Researcher: The surface in question is a mostly helical stretch of a predicted MarR-family transcription regulator from Eubacteriales, where aromatic and aliphatic side chains lie among charged ones. Here is the target, possibly one domain of the protein: MAEMTFKDFLRDVNNIYKKNCAVYYKLASHYGLTETMFDILYFVRENEDCTTQAQICNNLYLRKQTVNTALKKLEKEGCIYLEKDVGNRKNKTIHFTEKGNELVRNTVDHVFEVERRAFEKLSEEEKKGVLYYGLRHVNVLADETEKFLTEEKNLTE

And here is the starting minibinder, 65 residues long: SSSSSSKMFRLFRALMRYRNMPLKIIKNFADDDDGDDDDDREEMRRLLRQALENLQRKVQRILSE

Predicted structure:
Amino acid sequence: MAEMTFKDFLRDVNNIYKKNCAVYYKLASHYGLTETMFDILYFVRENEDCTTQAQICNNLYLRKQTVNTALKKLEKEGCIYLEKDVGNRKNKTIHFTEKGNELVRNTVDHVFEVERRAFEKLSEEEKKGVLYYGLRHVNVLADETEKFLTEEKNLTE
Amino acid sequence: SSSSSSKMFRLFRALMRYRNMPLKIIKNFADDDDGDDDDDREEMRRLLRQALENLQRKVQRILSE
């Protein structure tokens, strides 16, 4: 059997991920949401309204100004309010208003349902394959990334 | 069982949404067109490490439930 080259592997993996991104872009566009706004709403809804701006930045890997602009828009539209935590004056917790809950029930929650239906269309063998090989790939990448970052830091000493 | 299927679905969703974060981070820095700054390069490295650690931690939490 011919071996898969790294070039072919990278091309096909990137194409799979581009197709995945296109699916979520299509869903966000269908609901009139930018990608950034959709990702923030998805994250906040997934985390049961226990989310700070810092958590959004750290988990979505967005710059503070990008997140701040999106949150101010949502607040101005009446979809969220920010609550200062008594013990944490630097990080405000994001909460959906009733209007915000209606928004996510009619948008993000439908996306959760699409995701569930897609999962249920896979056989048990396919589900296991996605999980086992997906986790294996991420773990190997994480290990090689850590080794590379350690080696690069030592060279710049 | 239903508990095992729920755990499997949550792992599946985590992989679908968060596996691409390293590529998304790299793209965001490339789109800013100023990737030669040492501070930007160090911030990108920090975010890449954080993304992989966050995914590993989320997977471990789900598996341990």

Modeller: Every structure and binding outcome here is a prediction, with no measured affinity behind it. The binder has two helices joined by a loop, and at the start it cannot be placed reliably on the target.

Researcher: Would I regret ordering p.Asn20Trp with p.Leu47Ile, as far as predicted binding goes?

Modeller: Not really; predicted binding is about unchanged. Helix 1 gains a large aromatic ring and helix 2 a differently branched side chain, but the binder still has no dependable placement. The starting design stays.

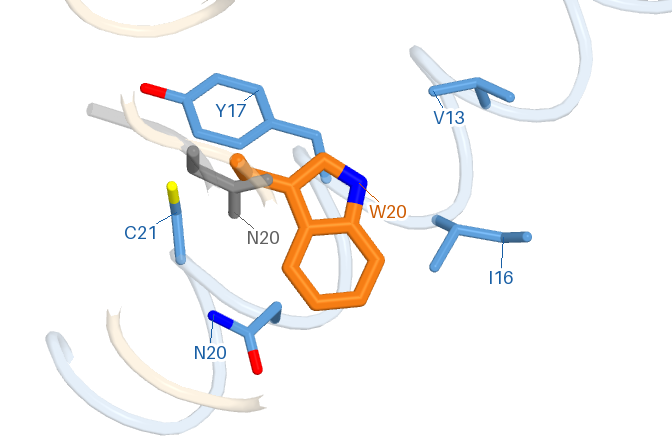
Close-up of p.Asn20Trp, with the old side chain gray, the new one orange, and target residues including Tyr17, Asn20 and Cys21 blue. Each close-up shows one of several predicted models, with close polar atoms joined by dashes; a bond that most other predictions lack is treated as absent in the text.

Researcher: Is the variant with p.Ser5Asp and p.Arg49Tyr worth synthesizing for tighter predicted binding?

Modeller: Probably not; modelled binding looks much the same. Adding an acid to helix 1 and removing a positive charge from helix 2 leaves the placement uncertain, and neither is kept.

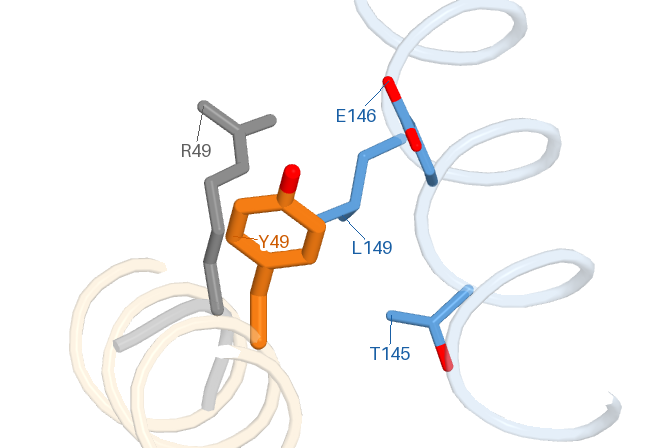
The p.Arg49Tyr substitution beside target Thr145, Glu146 and Leu149.

Researcher: Evaluate p.Phe9Tyr: a better, worse or equivalent predicted binder?

Modeller: Equivalent, by prediction. It adds a hydroxyl to a helix 1 ring, with no trustworthy contacts to compare before or after. We stay with the starting sequence.

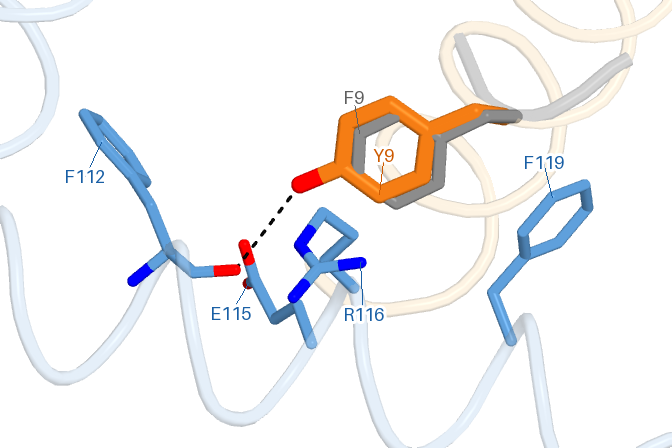
The p.Phe9Tyr substitution with target Phe112, Glu115, Arg116 and Phe119.

Researcher: Is p.Arg19Tyr with p.Leu23Glu something I'd regret ordering?

Modeller: No, predicted binding improves greatly, and the binder now has a defined position. On helix 1, Tyr19 rests against target Tyr17 and Asn20, while Glu23 lies against target Lys18 and Cys21. A ring may suit the neighbouring tyrosine, and an acid the lysine, though their contributions can't be separated here. This becomes the best design so far.

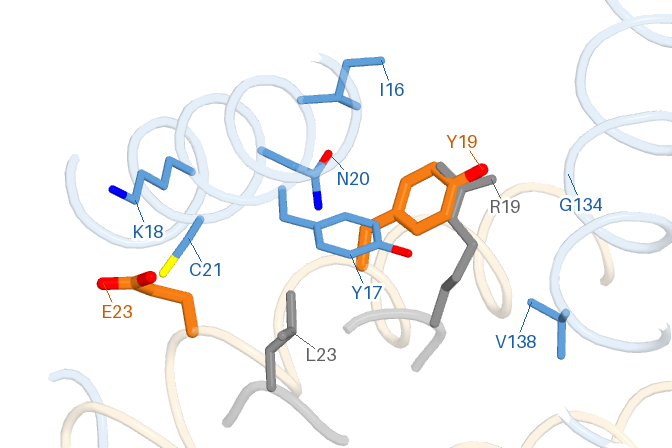
The p.Arg19Tyr and p.Leu23Glu substitutions with target Tyr17, Lys18, Asn20 and Cys21.

Researcher: On that background, is p.Tyr19Phe worth synthesizing?

Modeller: No, it is predicted to bind far worse. The ring still meets target Tyr17 and Asn20, and binder Asn28 even gains a hydrogen bond to the backbone of target Tyr61. The hydroxyl appears to matter, but the contacts don't show why. Tyr19 stays.

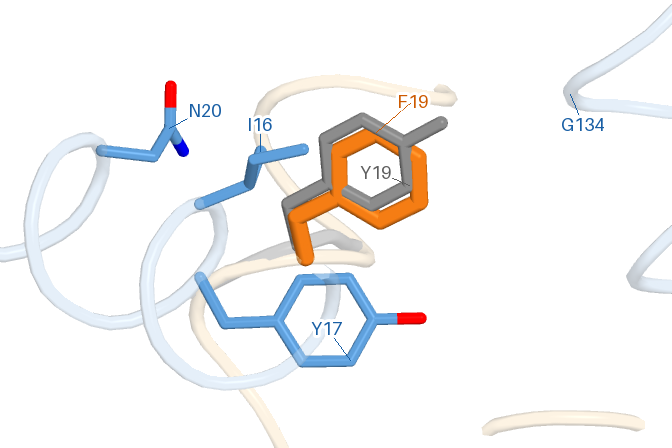
The p.Tyr19Phe substitution near target Ile16, Tyr17, Asn20 and Gly134.

Researcher: How does p.Asn20Gln with p.Met21Glu compare: better, worse or equivalent?

Modeller: A far worse predicted binder, with no reliable placement. On helix 1, binder Asn20 hydrogen-bonds to target Asn20 and the Cys21 backbone, while binder Met21 leans on target Tyr61. A longer amide could misalign those bonds, and an acid probably suits that ring less than methionine does.

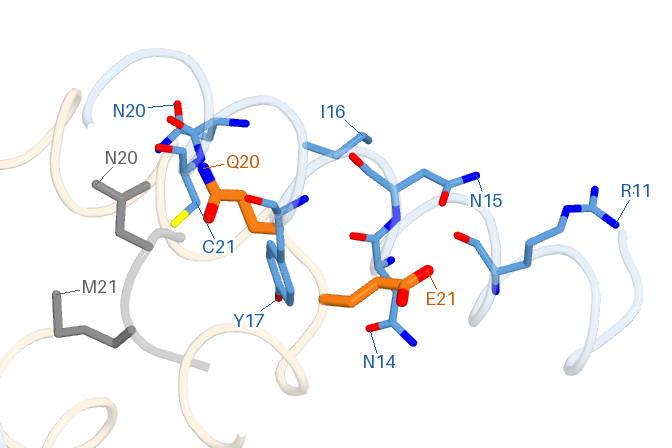
The p.Asn20Gln and p.Met21Glu variant laid onto the earlier design's pose, near target Tyr17, Asn20 and Cys21.

Researcher: Would I regret ordering p.Ala51Leu with p.Asn54Asp?

Modeller: Probably; computed binding gets far worse, and the pose becomes uncertain. On helix 2, Ala51 sits against target Tyr61, and Asn54 hydrogen-bonds to that tyrosine and the backbone of target Asn58. Leucine may crowd the ring, and aspartate lacks the amide's hydrogen-bond donor.

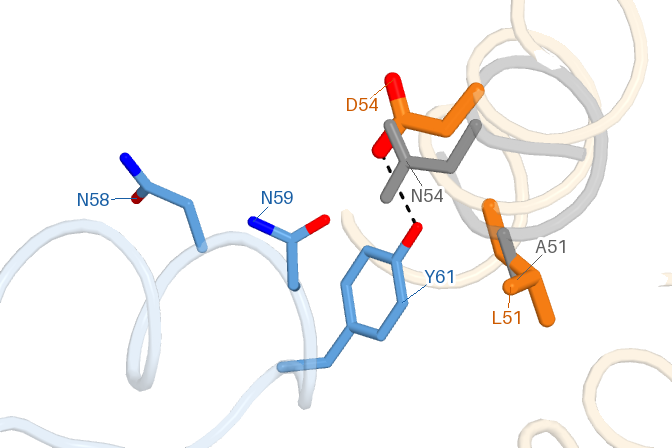
The p.Ala51Leu and p.Asn54Asp substitutions with target Asn58, Asn59 and Tyr61.

Researcher: Is p.Arg13Ser worth making?

Modeller: No, it is expected to bind far worse. Arg13 on helix 1 forms a salt bridge with target Glu46 and touches target Glu115. Short, neutral serine presumably cannot serve this acidic patch, and the binder loses its defined position.

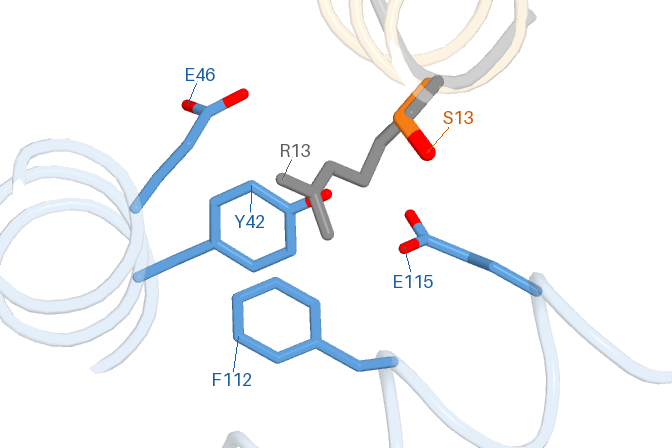
The p.Arg13Ser substitution with target Tyr42, Glu46, Phe112 and Glu115.

Researcher: Evaluate p.Leu11Ala with p.Asp32Ser: better, worse or equivalent?

Modeller: Far worse in predicted binding, with no settled pose. Leu11 on helix 1 contacts target Leu131, and Asp32 in the loop pairs with target Arg63. Losing either hydrophobic bulk or the salt bridge could be responsible.

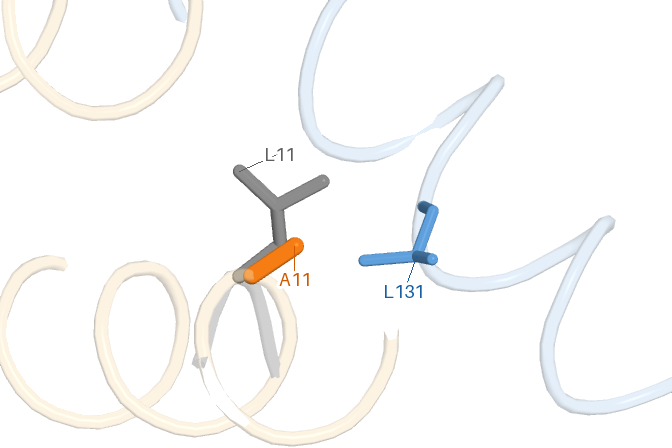
The p.Leu11Ala substitution beside target Leu131.

Researcher: Is p.Arg13Tyr with p.Arg49Lys an order I'd regret?

Modeller: Probably; modelled binding falls sharply and the placement becomes unreliable. Tyrosine cannot reproduce the salt bridge from binder Arg13 to target Glu46, which fits the serine result. But binder Arg49 lies along target Thr145 and Leu149, so lysine there may contribute too.

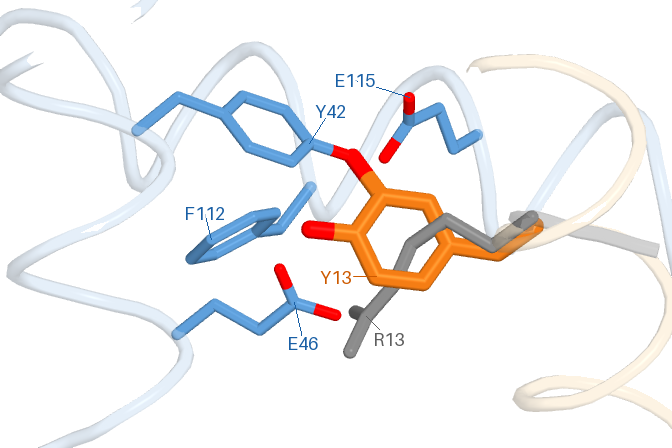
The p.Arg13Tyr substitution with target Tyr42, Glu46, Phe112 and Glu115.

Researcher: Is the variant with p.Lys27Arg and p.Asn28Gln worth synthesizing?

Modeller: Yes, likely worth it; predicted binding improves. Late in helix 1, Arg27 keeps the lysine's salt bridge to target Glu35. Binder Asn28 only grazes target Tyr61 and Leu62, whereas Gln28 hydrogen-bonds to the Tyr61 backbone. Its extra reach may help, though neither substitution is tested alone. Both join the best design so far.

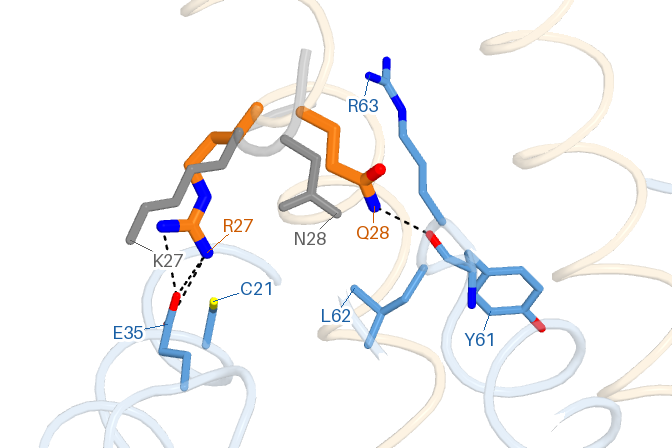
The p.Lys27Arg and p.Asn28Gln substitutions with target Glu35, Tyr61 and Leu62.

Researcher: Is p.Leu15Thr with p.Arg17His better, worse or equivalent?

Modeller: A far worse binder by prediction, with no dependable pose. On helix 1, Leu15 covers target Val130 and Gly134, while Arg17 lies against target Tyr24 and Tyr42 and forms a salt bridge with Asp39. Threonine is smaller and more polar, and histidine shorter and mostly neutral, so both sites may suffer.

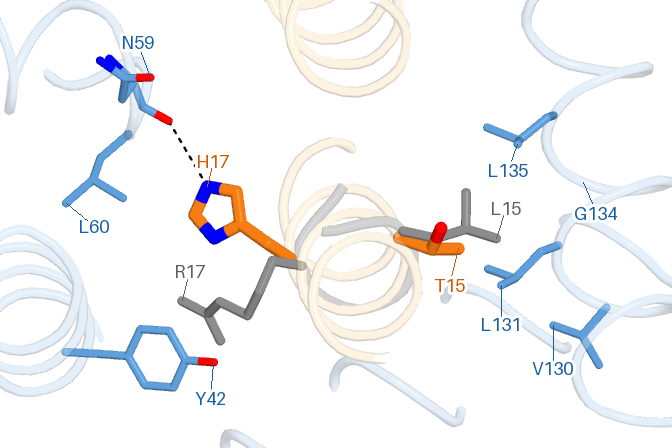
The p.Leu15Thr and p.Arg17His substitutions with target Tyr42, Val130 and Gly134.

Researcher: Would I regret ordering p.Arg13Glu with p.Leu15Thr?

Modeller: Probably; predicted binding is far worse, and the placement is again uncertain. Binder Arg13 now bridges to both Glu46 and Glu115 of the target, which would likely repel a glutamate. The threonine appears only alongside other substitutions, so its own effect remains unknown.

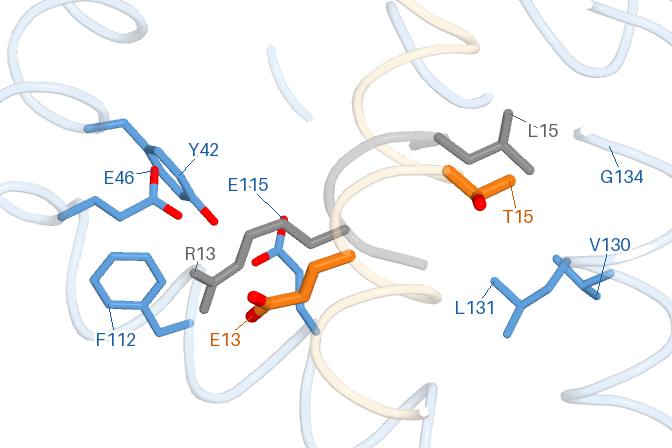
The p.Arg13Glu and p.Leu15Thr substitutions with target Glu46, Glu115, Val130 and Gly134.

Researcher: Does p.Met8Tyr with p.Phe9Met merit synthesis?

Modeller: No, it is predicted to bind far worse and has no clear pose. Early in helix 1, Met8 nestles against target Phe119, Lys127 and Leu131, and Phe9 against target Glu115, Arg116 and Phe119. The pair stays largely hydrophobic, which suggests that shape matters here.

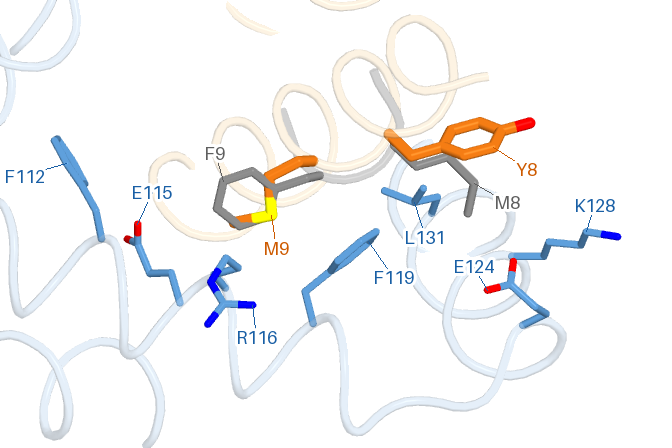
The p.Met8Tyr and p.Phe9Met substitutions with target Glu115, Arg116, Phe119 and Leu131.

Researcher: Evaluate p.Gln50Ile: better, worse or equivalent?

Modeller: A worse predicted binder. Gln50 on helix 2 rests on target Tyr61, which isoleucine only brushes, and binder Arg49 loses a salt bridge to target Glu146. The shorter, branched side chain may reach the ring less easily.

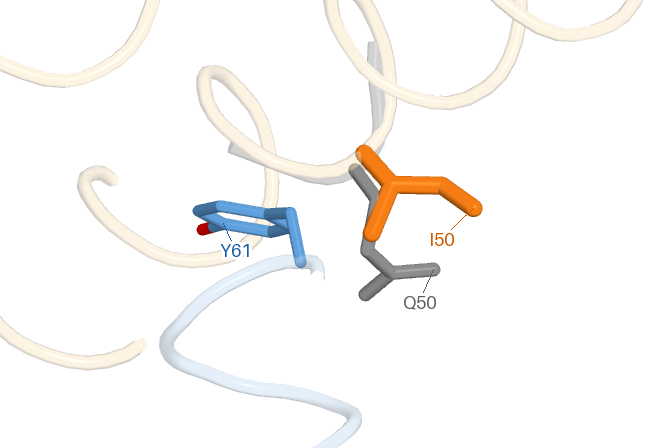
The p.Gln50Ile substitution beside target Tyr61.

Researcher: Is p.Tyr19Ser with p.Leu47Val something I'd regret ordering?

Modeller: Probably; computed binding drops steeply, with no reliable placement. Serine removes the ring that meets target Tyr17 and Asn20, and valine shortens a side chain touching target Tyr61. The phenylalanine variant already suggests that binder position 19 is sensitive, but valine could add to the loss.

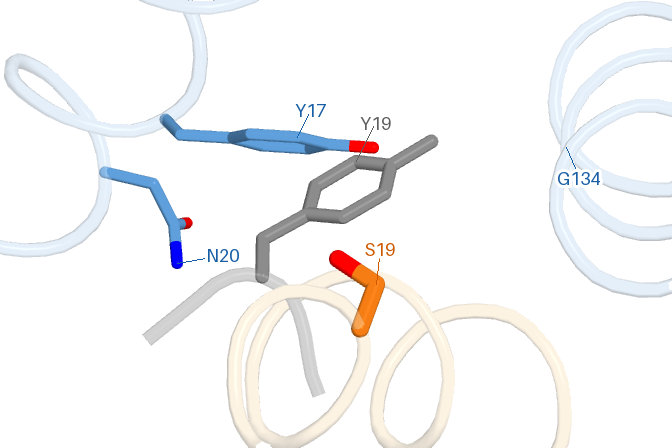
The p.Tyr19Ser substitution with target Tyr17, Asn20 and Gly134.

Researcher: Is p.Phe29Leu worth synthesizing?

Modeller: No, it is expected to bind far worse, and its pose is uncertain. Phe29, late in helix 1, hardly reaches target Arg63, so the contacts don't explain this. The ring might support the binder's own fold.

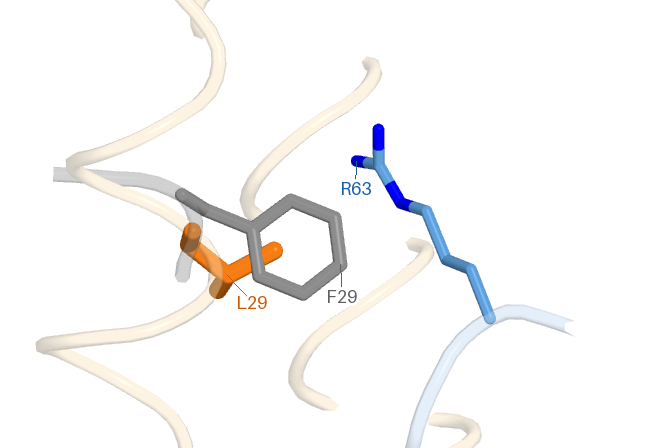
The p.Phe29Leu variant laid onto the earlier design's pose, beside target Arg63.

Researcher: And p.Pro22Arg: better, worse or equivalent?

Modeller: A better predicted binder. Pro22 makes no consistent target contact, whereas Arg22 lies against target Tyr17. Binder Met21 gains contacts with target Asp39 and Leu60, and binder Glu23 with target Lys18, although binder Asn20 loses its hydrogen bonds to target Asn20 and Cys21. Arginine often sits well against aromatic rings, and removing a proline may relax helix 1. This is now the best design so far.

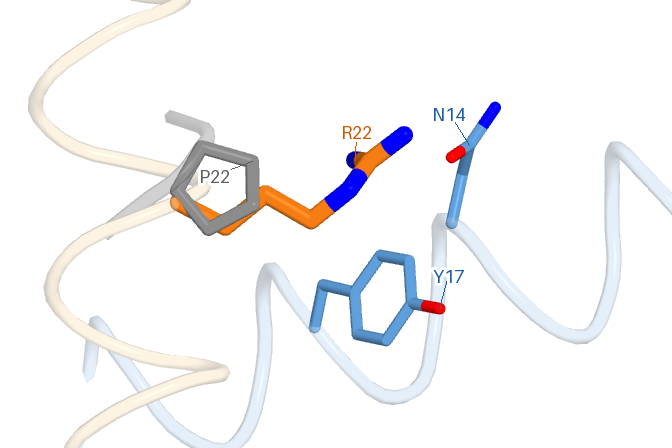
The p.Pro22Arg substitution with target Asn14 and Tyr17.

Researcher: Would I regret adding p.Phe9Tyr and p.Asn54Asp to it?

Modeller: Probably; predicted binding gets worse. Tyr9 keeps contact with target Arg116 and Phe119 but not Glu115. Asp54 still hydrogen-bonds to target Tyr61 but loses the Asn58 backbone, plausibly for lack of a donor. Binder Arg17 loses target Tyr24 and its Asp39 salt bridge, and binder Met21 also leaves Asp39. New contacts from binder Phe12 to target Val130 and binder Arg13 to target Tyr42 apparently don't compensate. Neither substitution is kept.

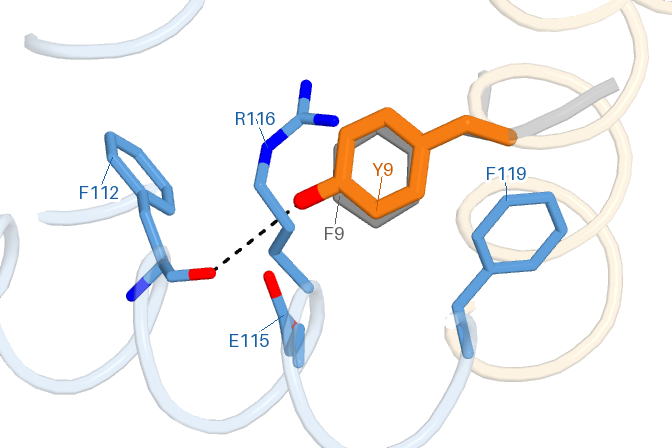
The p.Phe9Tyr substitution among target Phe112, Glu115, Arg116 and Phe119.

Researcher: Which design comes out best overall?

Modeller: The one carrying p.Arg19Tyr, p.Pro22Arg, p.Leu23Glu, p.Lys27Arg and p.Asn28Gln. It is predicted to bind far better than the start, with a confidently modelled interface. Its sequence is: SSSSSSKMFRLFRALMRYYNMREKIIRQFADDDDGDDDDDREEMRRLLRQALENLQRKVQRILSE

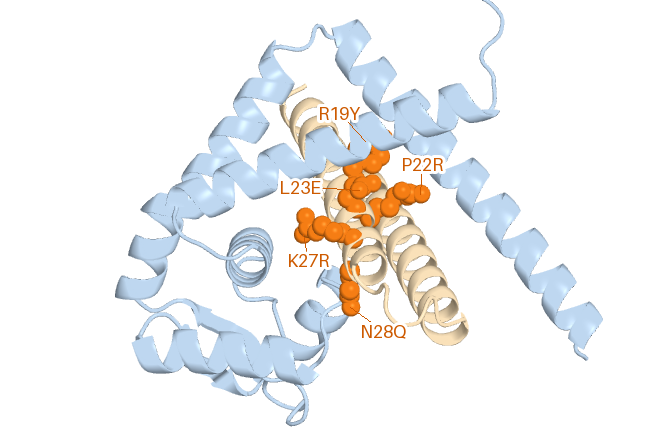
The whole final complex, with the target pale blue, the binder pale orange, and side chains that differ from the start as orange spheres.

Researcher: So what does this target want from a binder?

Modeller: The predictions favor a first helix that combines fitted hydrophobic side chains with well-placed positive charges. Binder Met8, Phe9, Leu11, Phe12 and Leu15 cover the patch around target Phe119, Leu131 and Gly134. Binder Arg13 pairs with target Glu46 and Glu115, Arg17 and Lys24 with target Asp39, and Arg27 with target Glu35. Around target Tyr17 and Lys18, the favored binder residues are Tyr19, hydroxyl included, Arg22 and Glu23.

On helix 2, Leu47, Gln50, a small Ala51 and the Asn54 amide surround target Tyr61, joined by Met21 from helix 1. Binder Leu52, Leu55 and Val59 add hydrophobic contacts around target Leu135 and Val138, though no variant tests them.

Single substitutions argue against serine at binder position 13, phenylalanine at 19, proline at 22, leucine at 29 and isoleucine at 50. Less directly, since the evidence comes from pairs, the predictions disfavor acids at 13, 21 and 54, and shrinking or reshaping the hydrophobic side chains of helix 1.